The target is a DUF1579 domain-containing protein.

Target sequence: MTYLTPQQARKEMFALVATTWAAKAGAIVSPIPEVRYQGVEEAKVPGADKFWMRAGTTTVTTRQSGHALPEGPDGSPVVFTNYGFITLQIFAPMKGKDVWAKGELLAELGQCMFMASETGGSVWFRNPRIREINNDGTWFRWNVIADYQFDQVKGS

Starting minibinder sequence: MLFDWKKYFEILAKEYGDSKNPLVKAILKFMKENKDKLGSEDFPDLLFDFIQKFTKEYYKKQQ

Computed backbone of the complex, before any changes:
């Protein structure tokens, strides 16, 4: 079992997203759609004719789950399990060839990121799912959502 | 265990090793050149920072 800080877990999840998207999204849309990440400032909204995606995480709760080794009455580290979810917001332009179908395929790519065990035993994903979102007049939209958990050591 | 970036690199290289896309090529090259670091705790930071930097330059050239 590997223990992570919340910052390390977020970076691992974002590295997974960035790498997988860069490798695979080009088979669906060229050029590869831009990804924007929570906590990274961007000056402008992408153009209305662009596919793009936004990735972010939300912490839901943290629960004490045990003690890490070595054990000891003084200074024994405590294991906390962090629960949250990662969201990929997929945006497709409303005009162009096959834009809705391409958006659907991008959302499926996003869902598949969280179905494999590439993140290993550090961050676990569950229930990756796609929610179609009513369009906003500019983009067709999907949210890809996956529940995550990881263990963190706190204490002494 | 940390996420197995070595195994993931092997999977991506097998499927996308012949890609003509500059971003795909850059990522595979970066992982290959840093093969000794794929198991390190800081590799996700290194990889993410590389992708963000390269992507900014890539999209600038697209303008």
């Amino acid at each position: 079992m590997t223990y992570l800080t919340p910052q390390q877990a977020r970076k691992e999840m974002f590295a997974l997203v960035a790498t997988t998207w860069a490798a695979k999204a080009g088979a669906i849309v060229s050029p590869i759609p831009e990804v924007r990440y929570q906590g990274v400032e961007e000056a402008k909204v992408p153009g209305a004719d662009k596919f793009w995606m936004r990735a972010g995480t939300t912490t839901v709760t943290t629960r004490q789950s045990g003690h890490a080794l070595p054990e000891g009455p003084d200074g024994s580290p405590v294991v906390f399990t962090n629960y949250g979810f990662i969201t990929l917001q997929i945006f497709a332009p409303m005009k162009g060839k096959d834009v809705w179908a391409k958006g659907e395929l991008l959302a499926e790519l996003g869902q598949c990121m969280f179905m494999a065990s590439e993140t290993g035993g550090s961050v676990w994903f569950r229930n990756p799912r796609i929610r179609e979102i009513n369009n906003d007049g500019t983009w067709f939209r999907w949210n890809v959502i996956a529940d995550y958990q990881f263990d963190q050591v706190k204490g002494s | 265990m940390l996420f197995d970036w070595k195994k993931y690199f092997e999977i991506l290289a097998k499927e996308y090793g012949d890609s003509k896309n500059p971003l795909v090529k850059a990522i595979l090259k970066f992982m290959k050149e840093n093969k000794d670091k794929l198991g390190s705790e800081d590799f996700p930071d290194l990889l993410f920072d590389f992708i963000q930097k390269f992507t900014k330059e890539y999209y600038k050239k697209q303008q």

All structures and binding outcomes described here are computed predictions, and none has been measured.

Step 1 applies L2G to the starting design, the first baseline. Binder L2 lies in the N-terminal loop and rests against target T2. The predicted effect is strongly negative. No reliable binding pose emerges, possibly because glycine removes a hydrophobic side chain and loosens the loop.

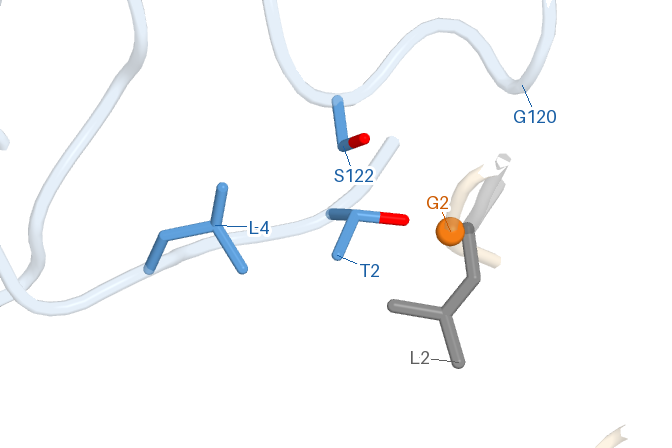
L2G near target T2, L4, G120 and S122, with the old side chain gray, the new one orange and target residues blue. Dashes in these pictures mark polar contacts in a single prediction; some don't hold up in repeat predictions, and the text doesn't count them.

Step 2 tests Y8W in the binder's first helix, where tyrosine lies against target L16 and T19 and hydrogen-bonds to T20. The modelled interface deteriorates. Tryptophan only grazes target L16, T20 and T119, and the T20 bond disappears, suggesting that the larger ring, with no hydroxyl, fits less well.

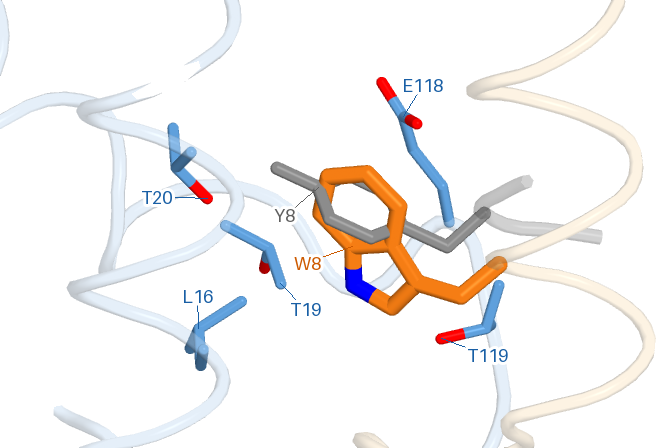
Y8W with target L16, T19, T20, E118 and T119.

Step 3 makes D45E in the third helix, where aspartate contacts target K11 and forms a salt bridge with it. This variant is more likely to bind, by the model, and becomes the baseline. Glutamate keeps the bridge, and binder D49 gains one to the same lysine. The longer side chain may give both acids room to share that positive charge.

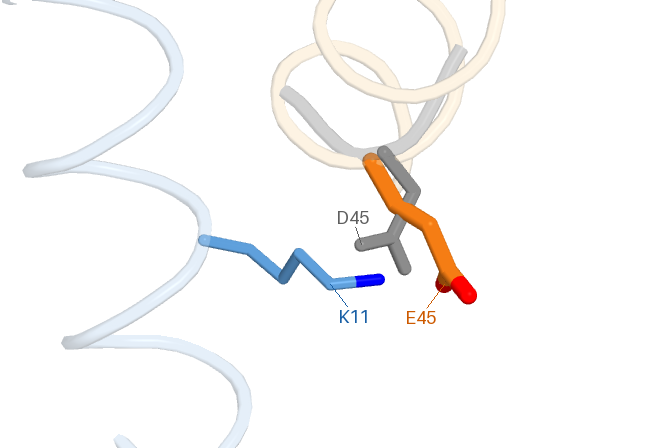
D45E beside target K11.

Step 4 combines L2G, F3I and F48Q. Binder L2 touches target T2, and its loop neighbor F3 touches target E12, L16, T119 and G121. F48, in the third helix, covers target K11, F14, A15 and Y37. The predicted effect is severely negative, and the binder cannot be placed with confidence. Hydrophobic bulk is lost in separate regions, but no single substitution can be blamed from this step.

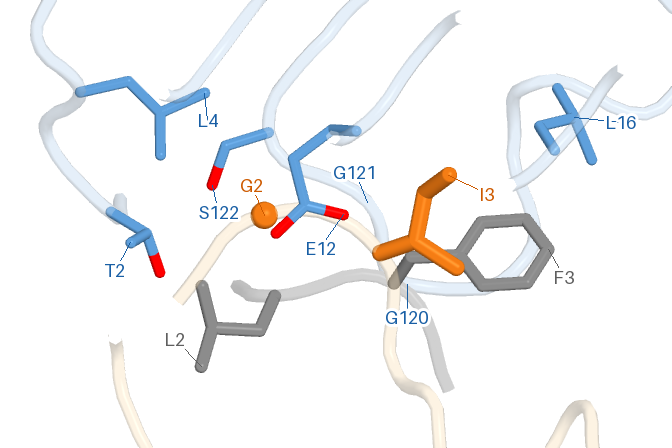
F3I and L2G with target T2, L4, E12, L16, G120, G121 and S122.

Step 5 pairs L2G with Y8W. In the baseline, binder L2 meets target T2, while Y8 contacts target L16, T19 and T119 and bonds to T20. The pair is less likely to bind, by the model. The glycine backbone hydrogen-bonds to target T2, and tryptophan bonds to T19 instead of T20 and leaves L16. Binder M1 also loses its bonds to target S122, so a poorly seated N-terminus may contribute.

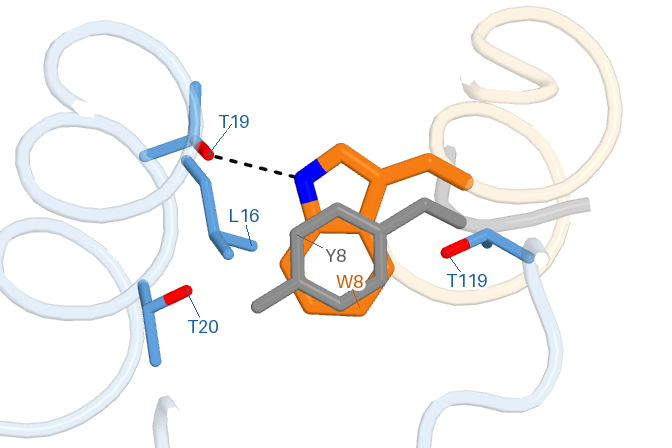
Y8W with target L16, T19, T20 and T119.

Step 6 applies L2G alone to the E45 baseline, again replacing the leucine that touches target T2. The modelled interface deteriorates sharply. Glycine merely brushes the target, and binder K7 loses contact with target T119, consistent with leucine steadying the loop. The contacts do not explain why the loss is milder when Y8W is also present.

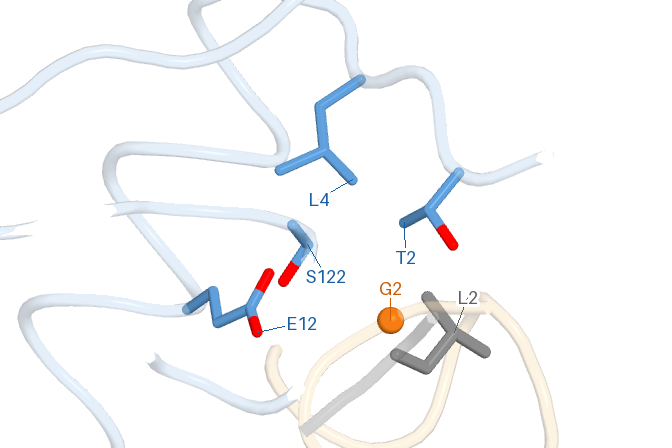
L2G with target T2, L4, E12 and S122.

Step 7 introduces K7E in the first helix, where lysine lies against target E118 and T119. By the model, the variant is far less likely to bind. Glutamate hardly reaches target E118, and binder M1 and L2 lose their contacts with target T2. Repulsion between the neighboring acids is the likely cause.

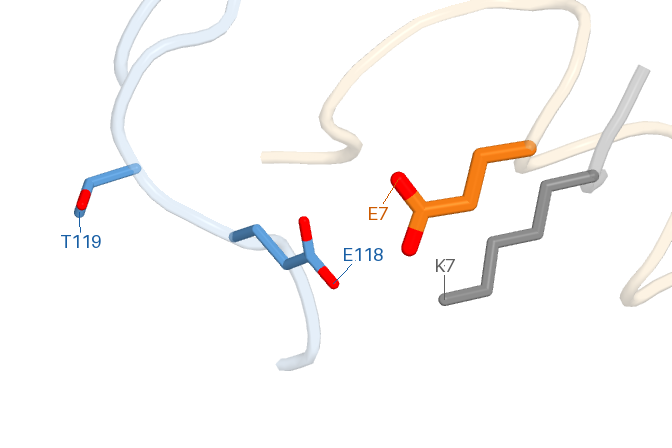
K7E beside target E118 and T119.

Step 8 makes L47F and Q52T in the third helix. Binder L47 lightly touches target A15 and T19, and Q52 rests on target Y37. Together they have a large negative predicted effect. Phenylalanine sits more closely against A15 and T19, and threonine still reaches Y37, but binder contacts with target T2, K24 and E118 are lost. The larger ring may shift the binder, although the substitutions are not separated.

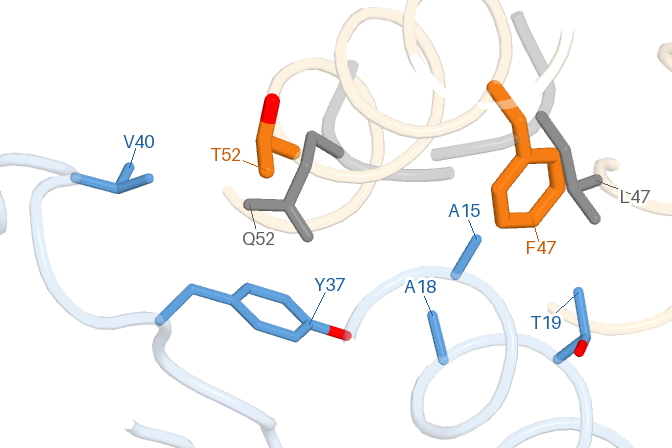
L47F and Q52T with target A15, A18, T19, Y37 and V40.

Step 9 tests F48Q alone, replacing the binder ring that covers target K11, F14, A15 and Y37. The modelled interface deteriorates badly, leaving no dependable pose. This baseline appears to rely on the ring's packing, which a flexible, polar glutamine does not replace here.

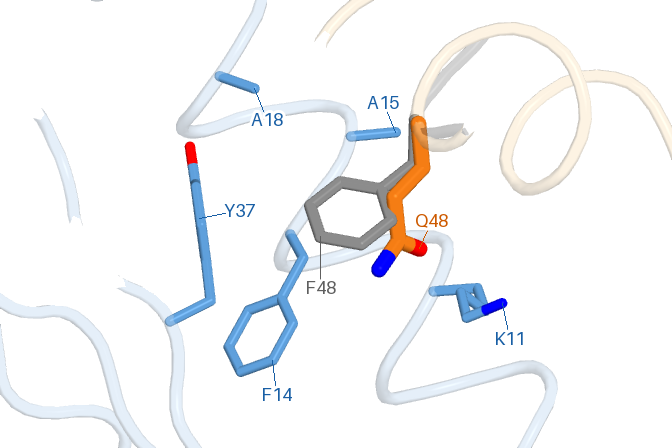
F48Q overlaid on the baseline pose, with target K11, F14, A15, A18 and Y37.

Step 10 makes L47R at the binder leucine that skims target A15 and T19. The predicted effect is strongly negative. No credible pose is found, probably because a long, charged side chain is hard to accommodate against small, uncharged residues.

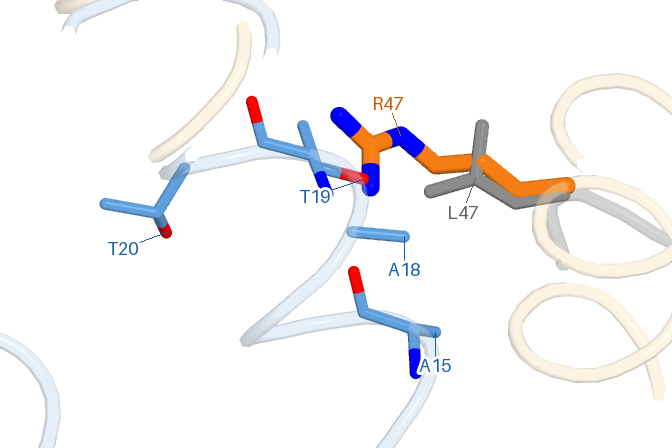
L47R overlaid on the baseline pose, with target A15, A18, T19 and T20.

Step 11 combines M1F and V24T. Binder M1 bonds through its backbone to target T2 and S122, while V24, in the second helix, lightly touches target A22, A23 and I32. The variant is much less likely to bind, by the model. Phenylalanine keeps the backbone bonds, and threonine contacts target A23 and bonds to the A22 backbone. Elsewhere, binder D49 loses its bridge to target K11 and binder K7 leaves target T119. These losses may matter, but the local contacts do not explain the decline.

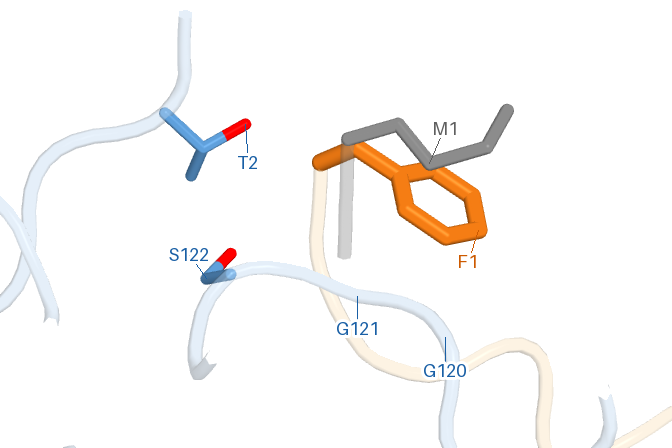
M1F with target T2, G120, G121 and S122.

Step 12 pairs F3I with P44G. Binder F3 contacts target E12, L16, T119 and G121, and P44, in the third helix, presses on target E12. The modelled interface improves, and both substitutions enter the baseline. Isoleucine keeps contact with target E12 and L16 and adds a backbone hydrogen bond to E12, while glycine makes little contact. Binder L2 moves from target T2 onto L4 and A9, and its backbone also bonds to E12. The smaller residues may jointly let the loop settle more deeply.

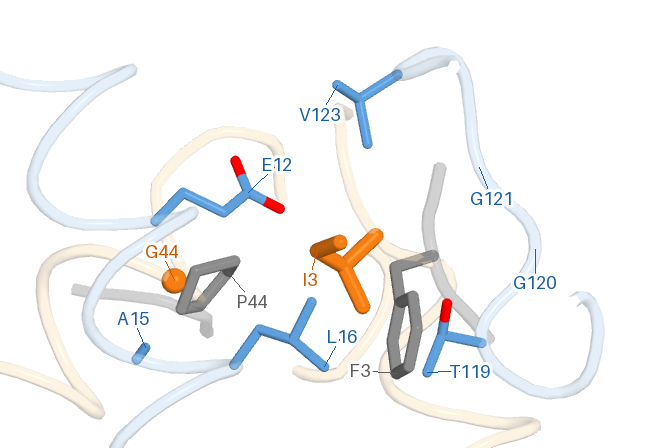
F3I and P44G with target E12, A15, L16, T119, G120, G121 and V123.

Step 13 introduces V24M, E41P and F48Q. Binder V24 touches target A22, the loop residue E41 touches target T2, and F48 covers target K11, F14, A15, Y37 and V40. The predicted effect is positive, and all three are carried forward. Methionine extends to target A23, proline stays on T2, and binder N21 gains a bond to the target A22 backbone. Glutamine keeps the ring's contacts except V40 and hydrogen-bonds to the target A15 backbone. Given step 9, glutamine's fit seems to depend on the surrounding sequence, and no one substitution can take the credit.

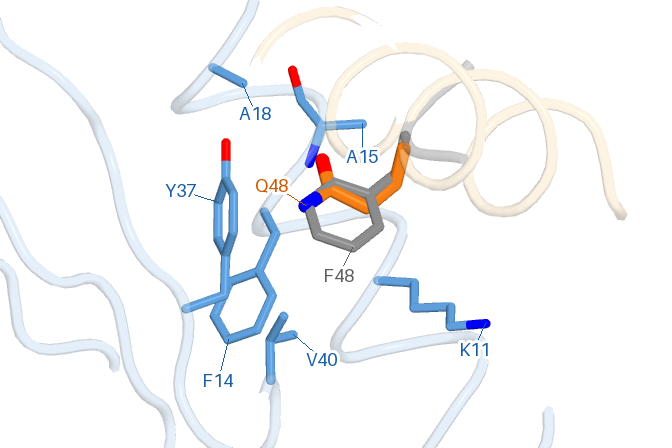
F48Q with target K11, F14, A15, A18, Y37 and V40.

Step 14 combines L2G and Q48I. Binder L2 now nestles among target L4, A9, E12, V123 and F150, with backbone bonds to E12, S122 and V123. Binder Q48 contacts target K11, F14, A15 and Y37 and bonds to the A15 backbone. The modelled interface deteriorates greatly. Glycine retains only the bonds to S122 and V123, and isoleucine keeps the packing without the A15 bond. An emptied hydrophobic pocket and a lost polar contact could both contribute.

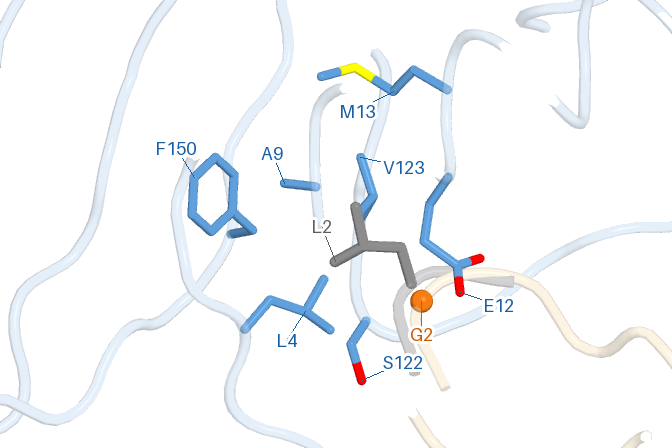
L2G with target L4, A9, E12, M13, S122, V123 and F150.

Step 15 makes L2V, D4P and G44D. Binder L2 fills the pocket just described, and D4, in the same loop, touches target G120 and pairs backbones with T119. Binder G44 lies near target K11, E12 and A15. By the model, the combination is far less likely to bind, and its pose is unresolved. Valine may underfill the pocket, proline lacks a backbone NH to donate, and aspartate may repel target E12, but these effects cannot be disentangled.

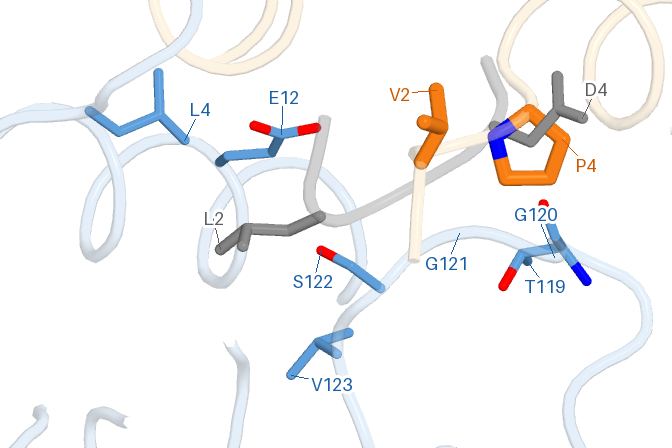
L2V and D4P overlaid on the baseline pose, with target L4, E12, T119, G120, G121, S122 and V123.

Step 16 tests K7Q, replacing the binder lysine that rests against target E118. The predicted effect is essentially neutral, and the baseline keeps lysine. Glutamine hydrogen-bonds to the E118 backbone. Taken with K7E on the earlier baseline, this suggests that avoiding a negative charge matters more than supplying a positive one.

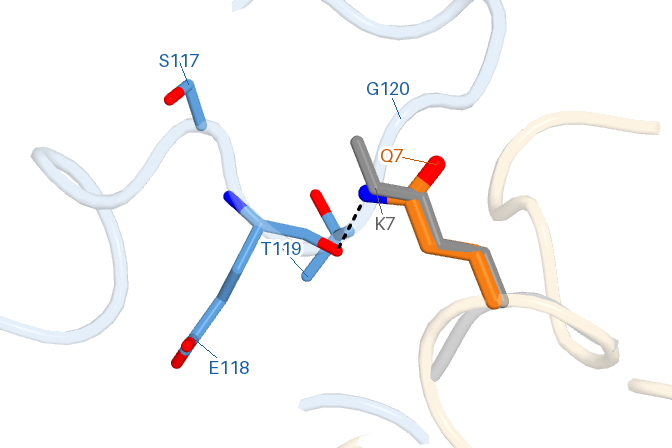
K7Q with target S117, E118, T119 and G120.

Step 17 applies Q48I alone to the binder glutamine that contacts target K11, F14, A15 and Y37 and bonds to the A15 backbone. The modelled interface deteriorates, though less than in step 14. Isoleucine touches the same residues but cannot donate that bond, and binder E45 loses a hydrogen bond to target Q8. The polar contacts probably help this baseline, and the larger loss in step 14 points to an added cost from L2G.

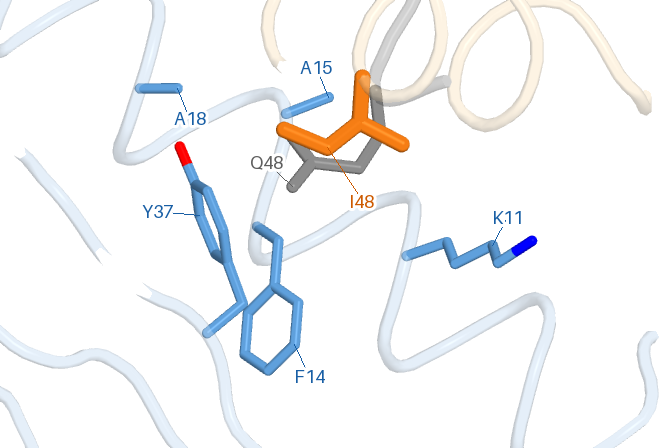
Q48I with target K11, F14, A15, A18 and Y37.

The best design is the baseline from step 13, carrying F3I, V24M, E41P, P44G, D45E and F48Q. Its interface is modelled with confidence, and it is predicted to be far more likely to bind than the starting design.

Final minibinder sequence: MLIDWKKYFEILAKEYGDSKNPLMKAILKFMKENKDKLGSPDFGELLQDFIQKFTKEYYKKQQ

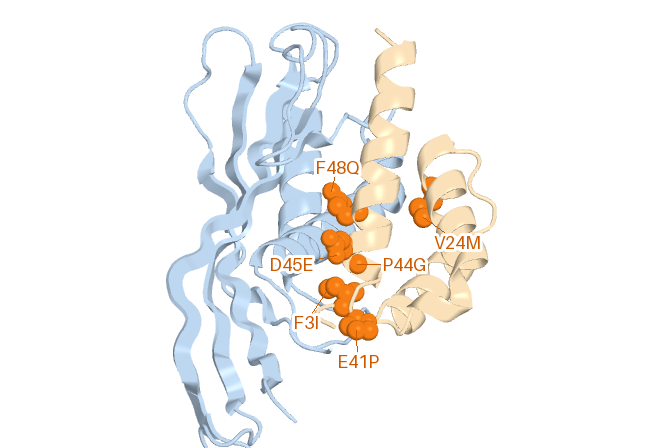
The final complex, with the target pale blue, the binder pale orange and side chains that differ from the start shown as orange spheres.

The predictions favor a binder whose N-terminal loop pairs backbones with target T119, S122 and V123, with leucine at position 2 filling the pocket lined by target L4, A9 and F150. Isoleucine at binder position 3 and glycine at 44 are favored as a pair near target E12. In the first helix, lysine or glutamine at 7 suits target E118, and tyrosine at 8 covers target L16 while bonding to T20.

In the third helix, the predictions favor glutamate at 45, sharing target K11 with binder D49, and leucine at 47 against target A15 and T19. Position 48 should cover target F14, A15 and Y37. Phenylalanine serves in the earlier designs, while glutamine is favored only in the later background, where it arrives with M24 and P41 and bonds to the A15 backbone. The binder substitutions predicted to be unfavorable on their own are glycine at 2, glutamate at 7, tryptophan at 8, arginine at 47, and at 48 either glutamine in the earlier background or isoleucine in the final one.